Nanobody variants against immunity protein Imm1

The target is the immunity protein Imm1 from Actinomycetes, or possibly one domain of it: MTARTSDLLRSNDIDVRQLTPDVDLVDAIRQLSQDPELGCPWSWTLSSLRDDLPWYEQPALSVGVRDAETGALAWQDQPPMVPANGTNTEPVDYWLGGLHHTPMDAHTELPMELVLRAVAEYVRTGERPACVEWIAAR

The starting nanobody, numbered sequentially along its chain, is: QVQLQESGGGLVQAGGSLRLSCKASGIIVSLVLMTWYRQAPGKERELVALIGTDGSTETVDSVKGRFTISRDNVQNTVYLEMNNLKPEDTAVYYCNAIREITRRRYWGQGTQVTVSS

Modelled complex:
Amino acid sequence: MTARTSDLLRSNDIDVRQLTPDVDLVDAIRQLSQDPELGCPWSWTLSSLRDDLPWYEQPALSVGVRDAETGALAWQDQPPMVPANGTNTEPVDYWLGGLHHTPMDAHTELPMELVLRAVAEYVRTGERPACVEWIAAR
Amino acid sequence: QVQLQESGGGLVQAGGSLRLSCKASGIIVSLVLMTWYRQAPGKERELVALIGTDGSTETVDSVKGRFTISRDNVQNTVYLEMNNLKPEDTAVYYCNAIREITRRRYWGQGTQVTVSS
Repeated sequence: MTARTSDLLRSNDIDVRQLTPDVDLVDAIRQLSQDPELGCPWSWTLSSLRDDLPWYEQPALSVGVRDAETGALAWQDQPPMVPANGTNTEPVDYWLGGLHHTPMDAHTELPMELVLRAVAEYVRTGERPACVEWIAAR
Repeated sequence: QVQLQESGGGLVQAGGSLRLSCKASGIIVSLVLMTWYRQAPGKERELVALIGTDGSTETVDSVKGRFTISRDNVQNTVYLEMNNLKPEDTAVYYCNAIREITRRRYWGQGTQVTVSS
């Protein structure tokens, strides 16, 4: 993992439209999920910001990594959305950029393979990942 | 758990005033973007006013000069002072909080404002 990619993962919020070609965000997140010394679950807010709307009117994708088998997703929109088959019944601890304690809501944890697939789709499209079945939060 | 509770709505004659309150728990109003939205019958919900973490405020053109958003950090409450009310201001008013770095959004249940002509 390059120093630039490592610095990016310590950011709380990542605009996927600003990724440079030398950064493979999906691969970077996969490498963290496979690191037995990760220390704590990490999370990020991914955005694909359009210039014609204020940031607070645009949706975002919350992404979490716990380990090689489990991560998390939430779709931060109006209304907020969670995966239909999210496995946690309570909020679970995650750390934004590996630093700021920021729990993920109930019903957000999924197999890590699906999390990575959703991130790959989001990086390509900037749209809510279709590979996930979404329901309104709560 | 984050909860936002609006109050202060009601029936008022055109030209009158109301002050809406949004009392928050489980979230600190000075650490998030706090907004007021409104939704009239048959219309989409629209932004009315916002107050940022730095205390800066914005209001939409249709209410500029008539509505003022403010924040009381001790009471953990956000206000919407509405003056010179018009029948077109009739709507359910919603308080909203947005955590900037997570983009997580929270909504209140709404409070009805009815302005009679």

Structures and binding outcomes alike come from computation, and nothing here has been measured.

The first variant is L33R, in CDR1, where the binder's leucine rests against the target's helical residues W55 and Y56. Compared with the starting design, our initial reference, it is expected to hurt binding. The arginine still reaches both rings, so the contacts alone do not explain the loss, though a charge may be costly to bury there.

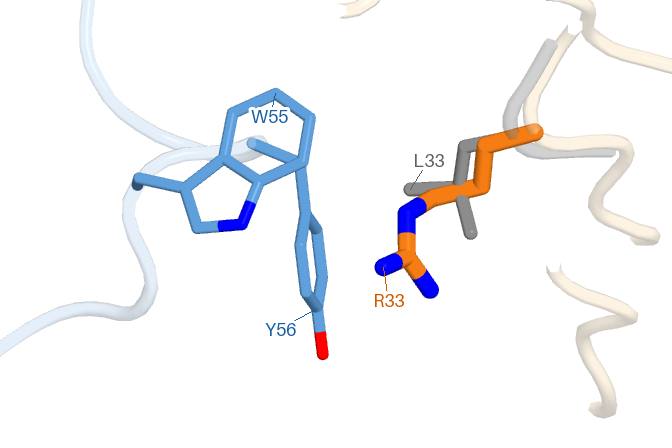
L33R beside target W55 and Y56, with the old side chain gray, the new one orange and target residues blue. Each close-up shows one of several predicted models, with close polar atoms joined by dashes; some don't hold up in repeat predictions, and the text doesn't count them.

R105S replaces a CDR3 arginine that hydrogen-bonds to the target backbone at Y56, Q58 and Q76 and lies against Q78. This is expected to hurt badly, and the binder can no longer be placed with confidence. Serine is probably too short to reach the backbone carbonyls that a long, positively charged side chain can engage.

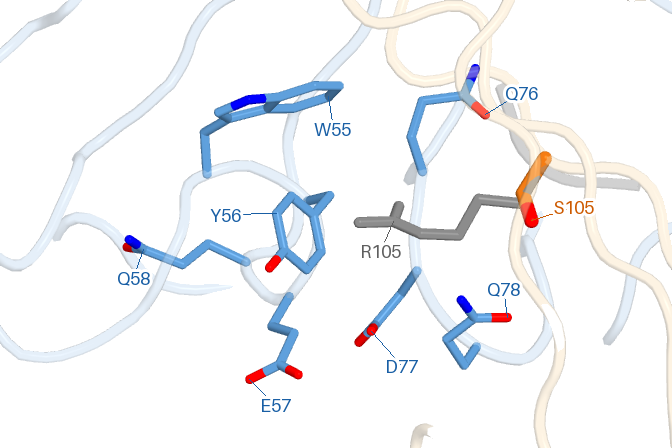
R105S, overlaid on the reference pose, with target Y56, Q58, Q76 and Q78.

L33I+R104G+R105G changes that arginine, the leucine on the target's aromatic pair, and binder R104, which forms a salt bridge with target D105. The combination is expected to hurt a great deal, and no reliable pose emerges. Losing R105 may be enough, judging by the serine variant, but adjacent glycines could also loosen the loop.

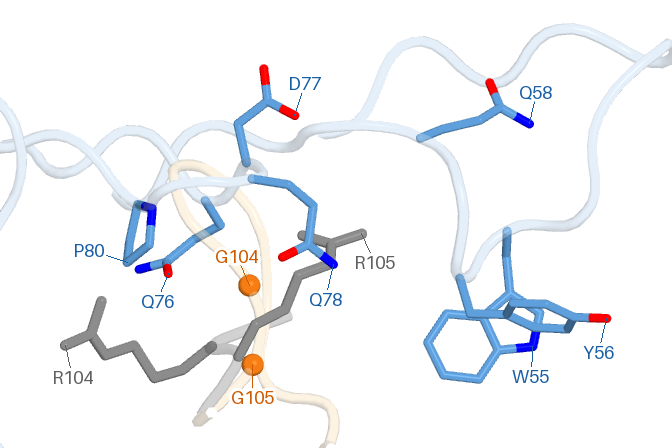
R105G and R104G, overlaid on the reference pose, with target Y56, Q58, Q76 and Q78.

In CDR2, E58M replaces a glutamate that only grazes target Y56. Predicted binding is essentially unchanged, so the reference stays. Methionine makes the same marginal contact, which suggests that this position is too peripheral for its charge to matter much.

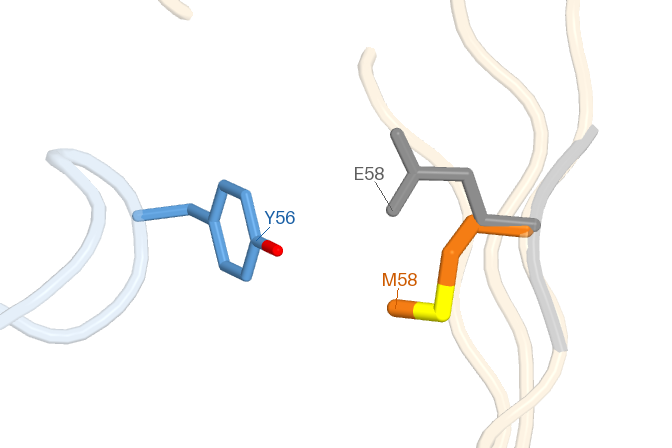
E58M near target Y56.

N96E+I98Y+E100W alters CDR3 where N96 brushes target Q78, I98 sits against W55 and Y56, and E100 lies along W55. The replacements are expected to hurt severely. There is no dependable model of the complex, but larger rings might crowd a surface that already presents aromatic side chains of its own.

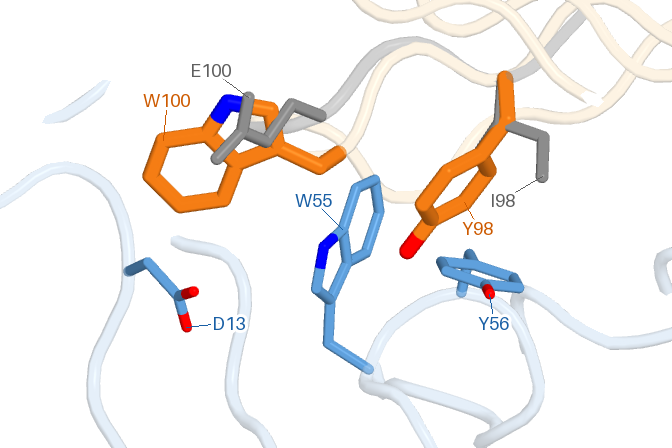
I98Y and E100W, overlaid on the reference pose, with target D13, W55 and Y56.

R99N replaces a CDR3 arginine that has no consistent contact with the target. It is expected to help, and this variant becomes the reference. The asparagine just brushes target W55, while binder R105 gains a contact with D77. So little happens at position 99 itself that the benefit may be indirect, perhaps through the shape of the loop or less crowding of positive charge.

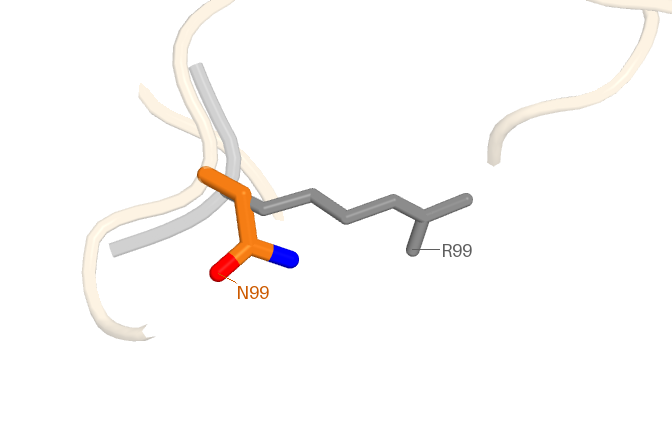
R99N, with no target residue close enough to be drawn.

Next comes E100V+R103T+R104H. In the reference, E100 touches target W55, R103 lies against W55, A60 and Q76, and R104 bonds to D105 and the backbone of P103. Together these are expected to hurt greatly, leaving the pose uncertain. Threonine and histidine lack the reach and dependable charge of the arginines, a plausible cause, though the replacements cannot be judged separately.

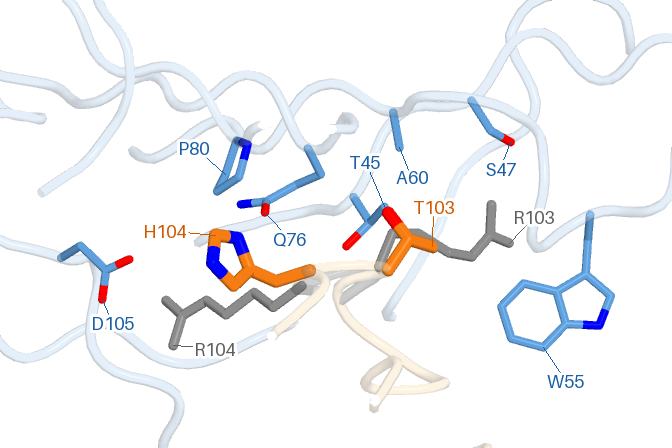
R103T and R104H, overlaid on the reference pose, with target W55, A60, Q76 and D105.

L50M+I101N+R104F involves the CDR2 leucine on target Y56, an isoleucine that touches N12 and makes a backbone hydrogen bond to T45, and the arginine paired with D105. This variant is expected to hurt. M50 keeps Y56, N101 only skims T45 and L96, and F104 trades the arginine's polar bonds for contact with target Q76 and T102. Binder N96 and T102 gain hydrogen bonds and R103 reaches T45, but I98 leaves Y56 and R103 leaves W55. The gains apparently fail to repay the lost salt bridge and aromatic contacts.

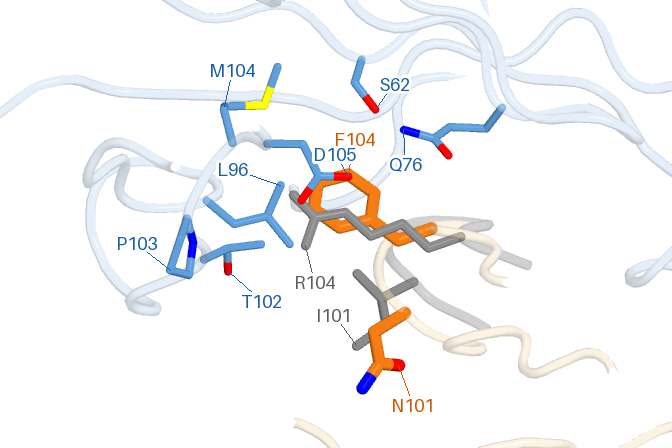
R104F and I101N with target Q76, L96, T102 and D105.

R103V+R104T+R105N replaces the consecutive CDR3 arginines, whose contacts run from target W55 through Q76 to D105. It is expected to hurt heavily, and the prediction settles on no convincing pose. Short, neutral side chains probably cannot span these sites, and shortening R105 was already damaging by itself.

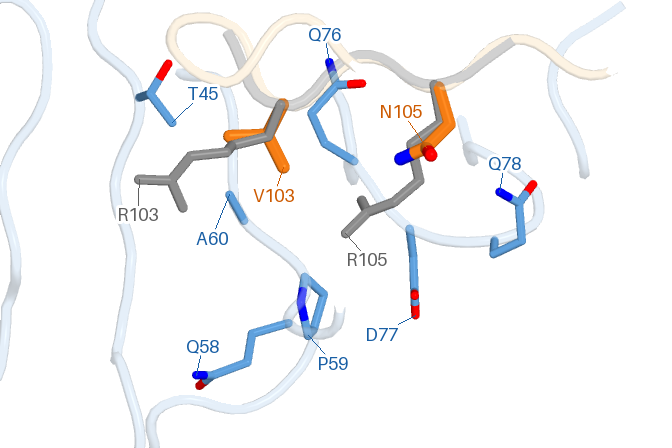
R105N and R103V, overlaid on the reference pose, with target Q58, A60, Q76 and Q78.

L33V+I101L+T102K changes the leucine on target W55 and Y56, the isoleucine beside N12 and T45, and a CDR3 threonine lightly touching target T45, S62, Q76, L96 and T102. The set is expected to hurt substantially, with no trustworthy placement. Because the threonine has so many near neighbours, a lysine may not fit, although this variant does not isolate it.

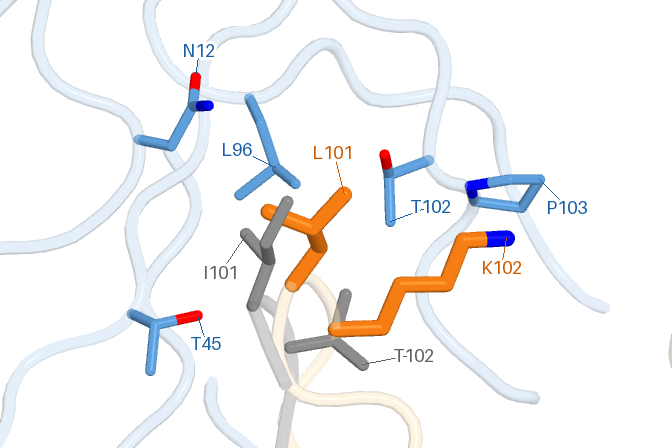
T102K and I101L, overlaid on the reference pose, with target N12, T45, L96 and T102.

In L33R+I101A+R104Q, the old side chains contact target W55 and Y56, N12, and P103 and D105, respectively. These replacements are expected to hurt markedly. R33 stays on the rings and A101 keeps the backbone bond to T45 but loses N12, while Q104 retains P103 and meets Q76 without the salt bridge. Despite new contacts elsewhere, including a hydrogen bond from binder Y106 to D105, L50 loses Y56 and R103 loses W55 and Q76. L33R, unfavourable alone, probably contributes.

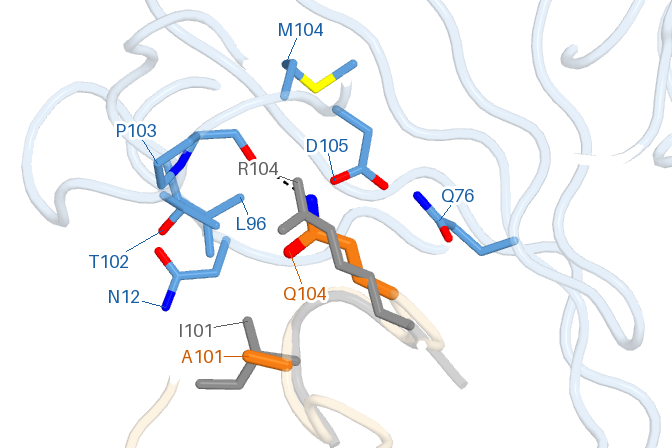
R104Q and I101A with target N12, Q76, P103 and D105.

L50Y+N99Y+R103N replaces the leucine against target Y56, the asparagine skimming W55, and the arginine on W55, A60 and Q76. It is expected to hurt considerably, and the binder's position becomes unreliable. Added bulk around the aromatic pair and lost reach at 103 are both possible explanations.

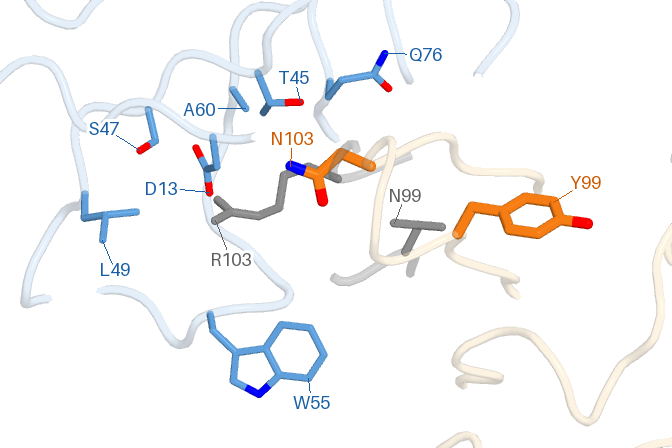
R103N and N99Y with target D13, W55, A60 and Q76.

I98V+R104Q+R105K alters the isoleucine on target W55 and Y56, the arginine paired with D105, and the arginine bonded to the backbone of Y56, Q58 and Q76. The combination is expected to help, and all of it passes into the new reference. V98 still touches both rings, Q104 lies against Q76 and bonds to the P103 backbone, and K105 keeps the backbone bonds to Q58 and Q76. Binder N96 gains a hydrogen bond to Q78, the backbone bond to T45 moves from binder I101 to T102, and R103 loses W55. No single replacement can take the credit, but lysine seems to preserve what matters at 105, and the salt bridge at 104 appears dispensable.

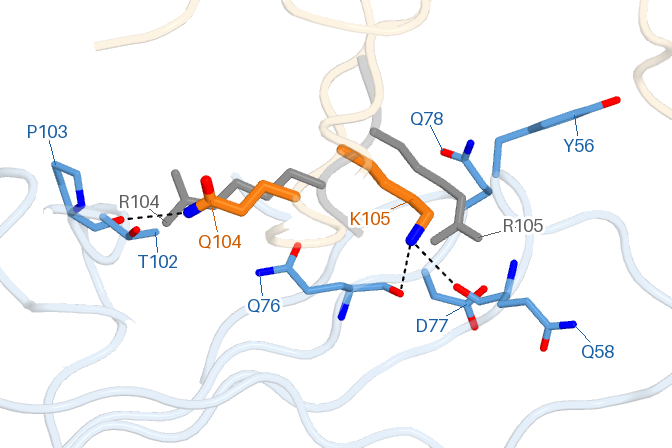
R105K and R104Q with target Y56, Q58, Q76 and P103.

I101L replaces a residue that now only lightly touches target N12, T45 and L96. It is expected neither to help nor to hurt, and is not kept. Leucine recovers the backbone bond to T45, and binder T102 and Y106 pick up L96 and D105, while N96 loses its bond to Q78. These shifts may simply cancel.

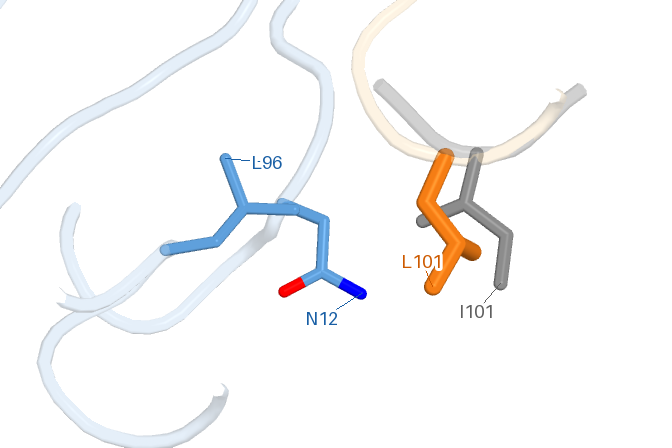
I101L with target N12 and L96.

L31E+N96V+T102S changes a CDR1 leucine with no persistent target contact, the asparagine bonded to target Q78, and the threonine that touches target T102 and bonds through its backbone to T45. This is expected to help, and the variant becomes the reference. Neither E31 nor V96 contacts the target steadily, and S102 keeps the T45 bond. In the framework, Y37 now meets E57 and hydrogen-bonds to Q78, and L47 reaches Y56. Binder R103 loses A60, and K105 loses Q78 and its side-chain bond to Q76. A small reseating that brings in the framework could explain the gain, though which replacement causes it is unknown.

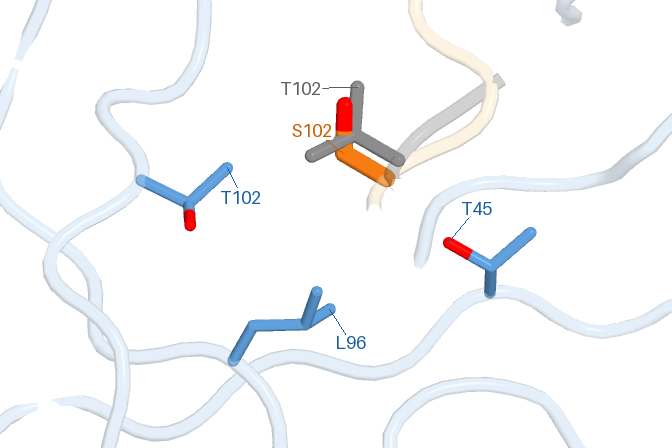
T102S with target T45, L96 and T102.

L33T returns to the leucine against target W55 and Y56. Binding is expected to stay about the same, and leucine is retained. Threonine touches only W55, so contact with Y56 from this position seems optional, perhaps because binder L47, L50 and V98 also cover that ring.

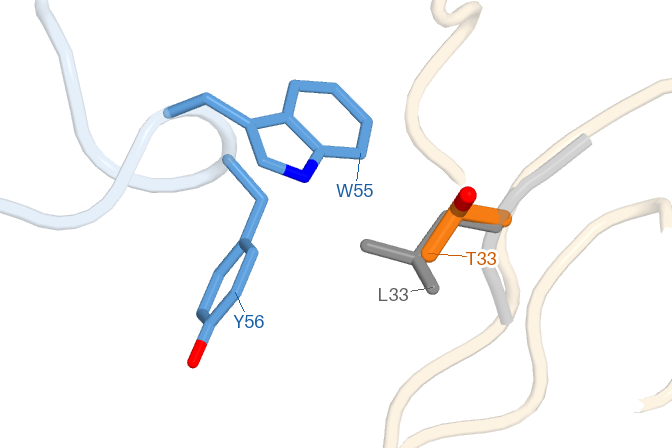
L33T with target W55 and Y56.

R103K replaces an arginine that, in the current reference, forms a salt bridge with target D13 and lies against T45 and W55. No appreciable change is predicted, so arginine stays. Lysine reproduces these contacts, while binder K105 swaps a backbone partner, Y56 for Q76. Length and positive charge probably matter more at 103 than the guanidinium group itself.

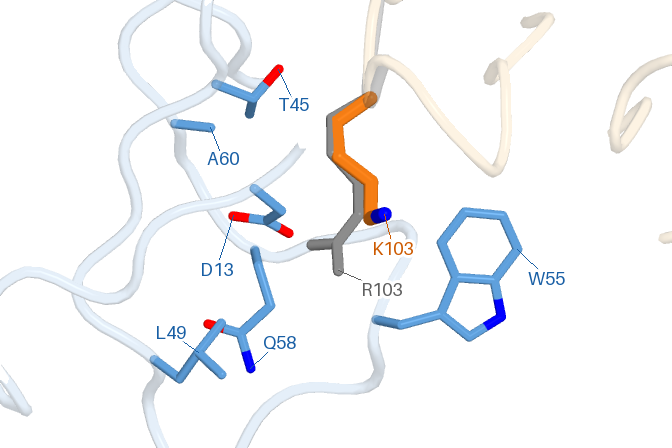
R103K with target D13, T45 and W55.

S102Y replaces the serine whose backbone bonds to target T45. It is expected to hurt sharply and is not carried forward. The tyrosine keeps that bond, touches target N12, L96 and H100, and hydrogen-bonds to H100. However, binder L47 loses Y56, and Q104 loses its bond to P103 as it shifts to hydrogen-bond with Q76 and touch target T102. The ring may push the binder out of its seat, costing more than its new contacts supply.

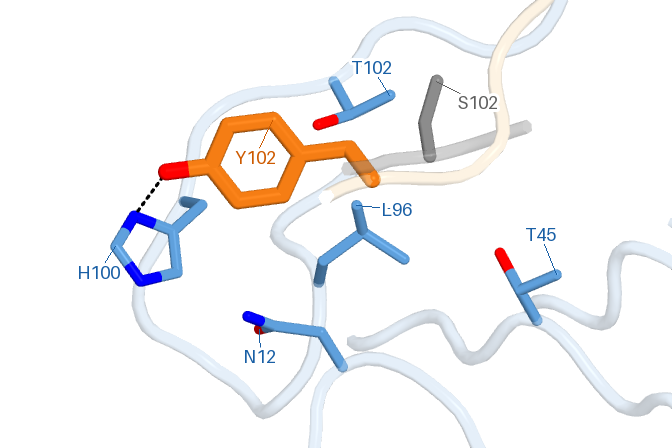
S102Y with target N12, T45, L96 and H100.

The best design overall carries L31E+N96V+I98V+R99N+T102S+R104Q+R105K. Its modelled interface is confident, and it is expected to bind far better than the start. Its sequence is: QVQLQESGGGLVQAGGSLRLSCKASGIIVSEVLMTWYRQAPGKERELVALIGTDGSTETVDSVKGRFTISRDNVQNTVYLEMNNLKPEDTAVYYCVAVNEISRQKYWGQGTQVTVSS

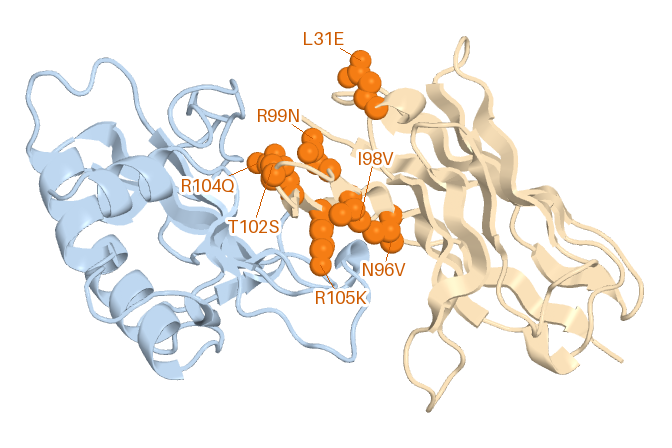
The final complex, with the target pale blue, the binder pale orange and side chains that differ from the start as orange spheres.

For this target, the predictions favor covering W55 and Y56 with moderately sized aliphatic side chains at binder positions 33, 47, 50 and 98, with E100 alongside W55. Threonine is tolerated at 33, whereas arginine is disfavored. Variants that added aromatic rings around this patch fared poorly, though only ever in combination with other replacements.

In CDR3, they favor arginine or lysine at 105, to reach the target backbone around Y56, Q58 and Q76, and at 103, to pair with D13 and lie against W55. Every variant with a short, neutral residue at either position lost its reliable pose. Position 102 does best with serine or threonine, its backbone bonded to T45, and tyrosine there should be avoided despite the contacts it adds. Isoleucine or leucine serves at 101, glutamine at 104, and asparagine is preferred over arginine at 99. Finally, the predictions favor a seating that lets binder Y37 bond to target E57 and Q78, Y106 bond to D105, and W107 rest along Q78, P79 and P80.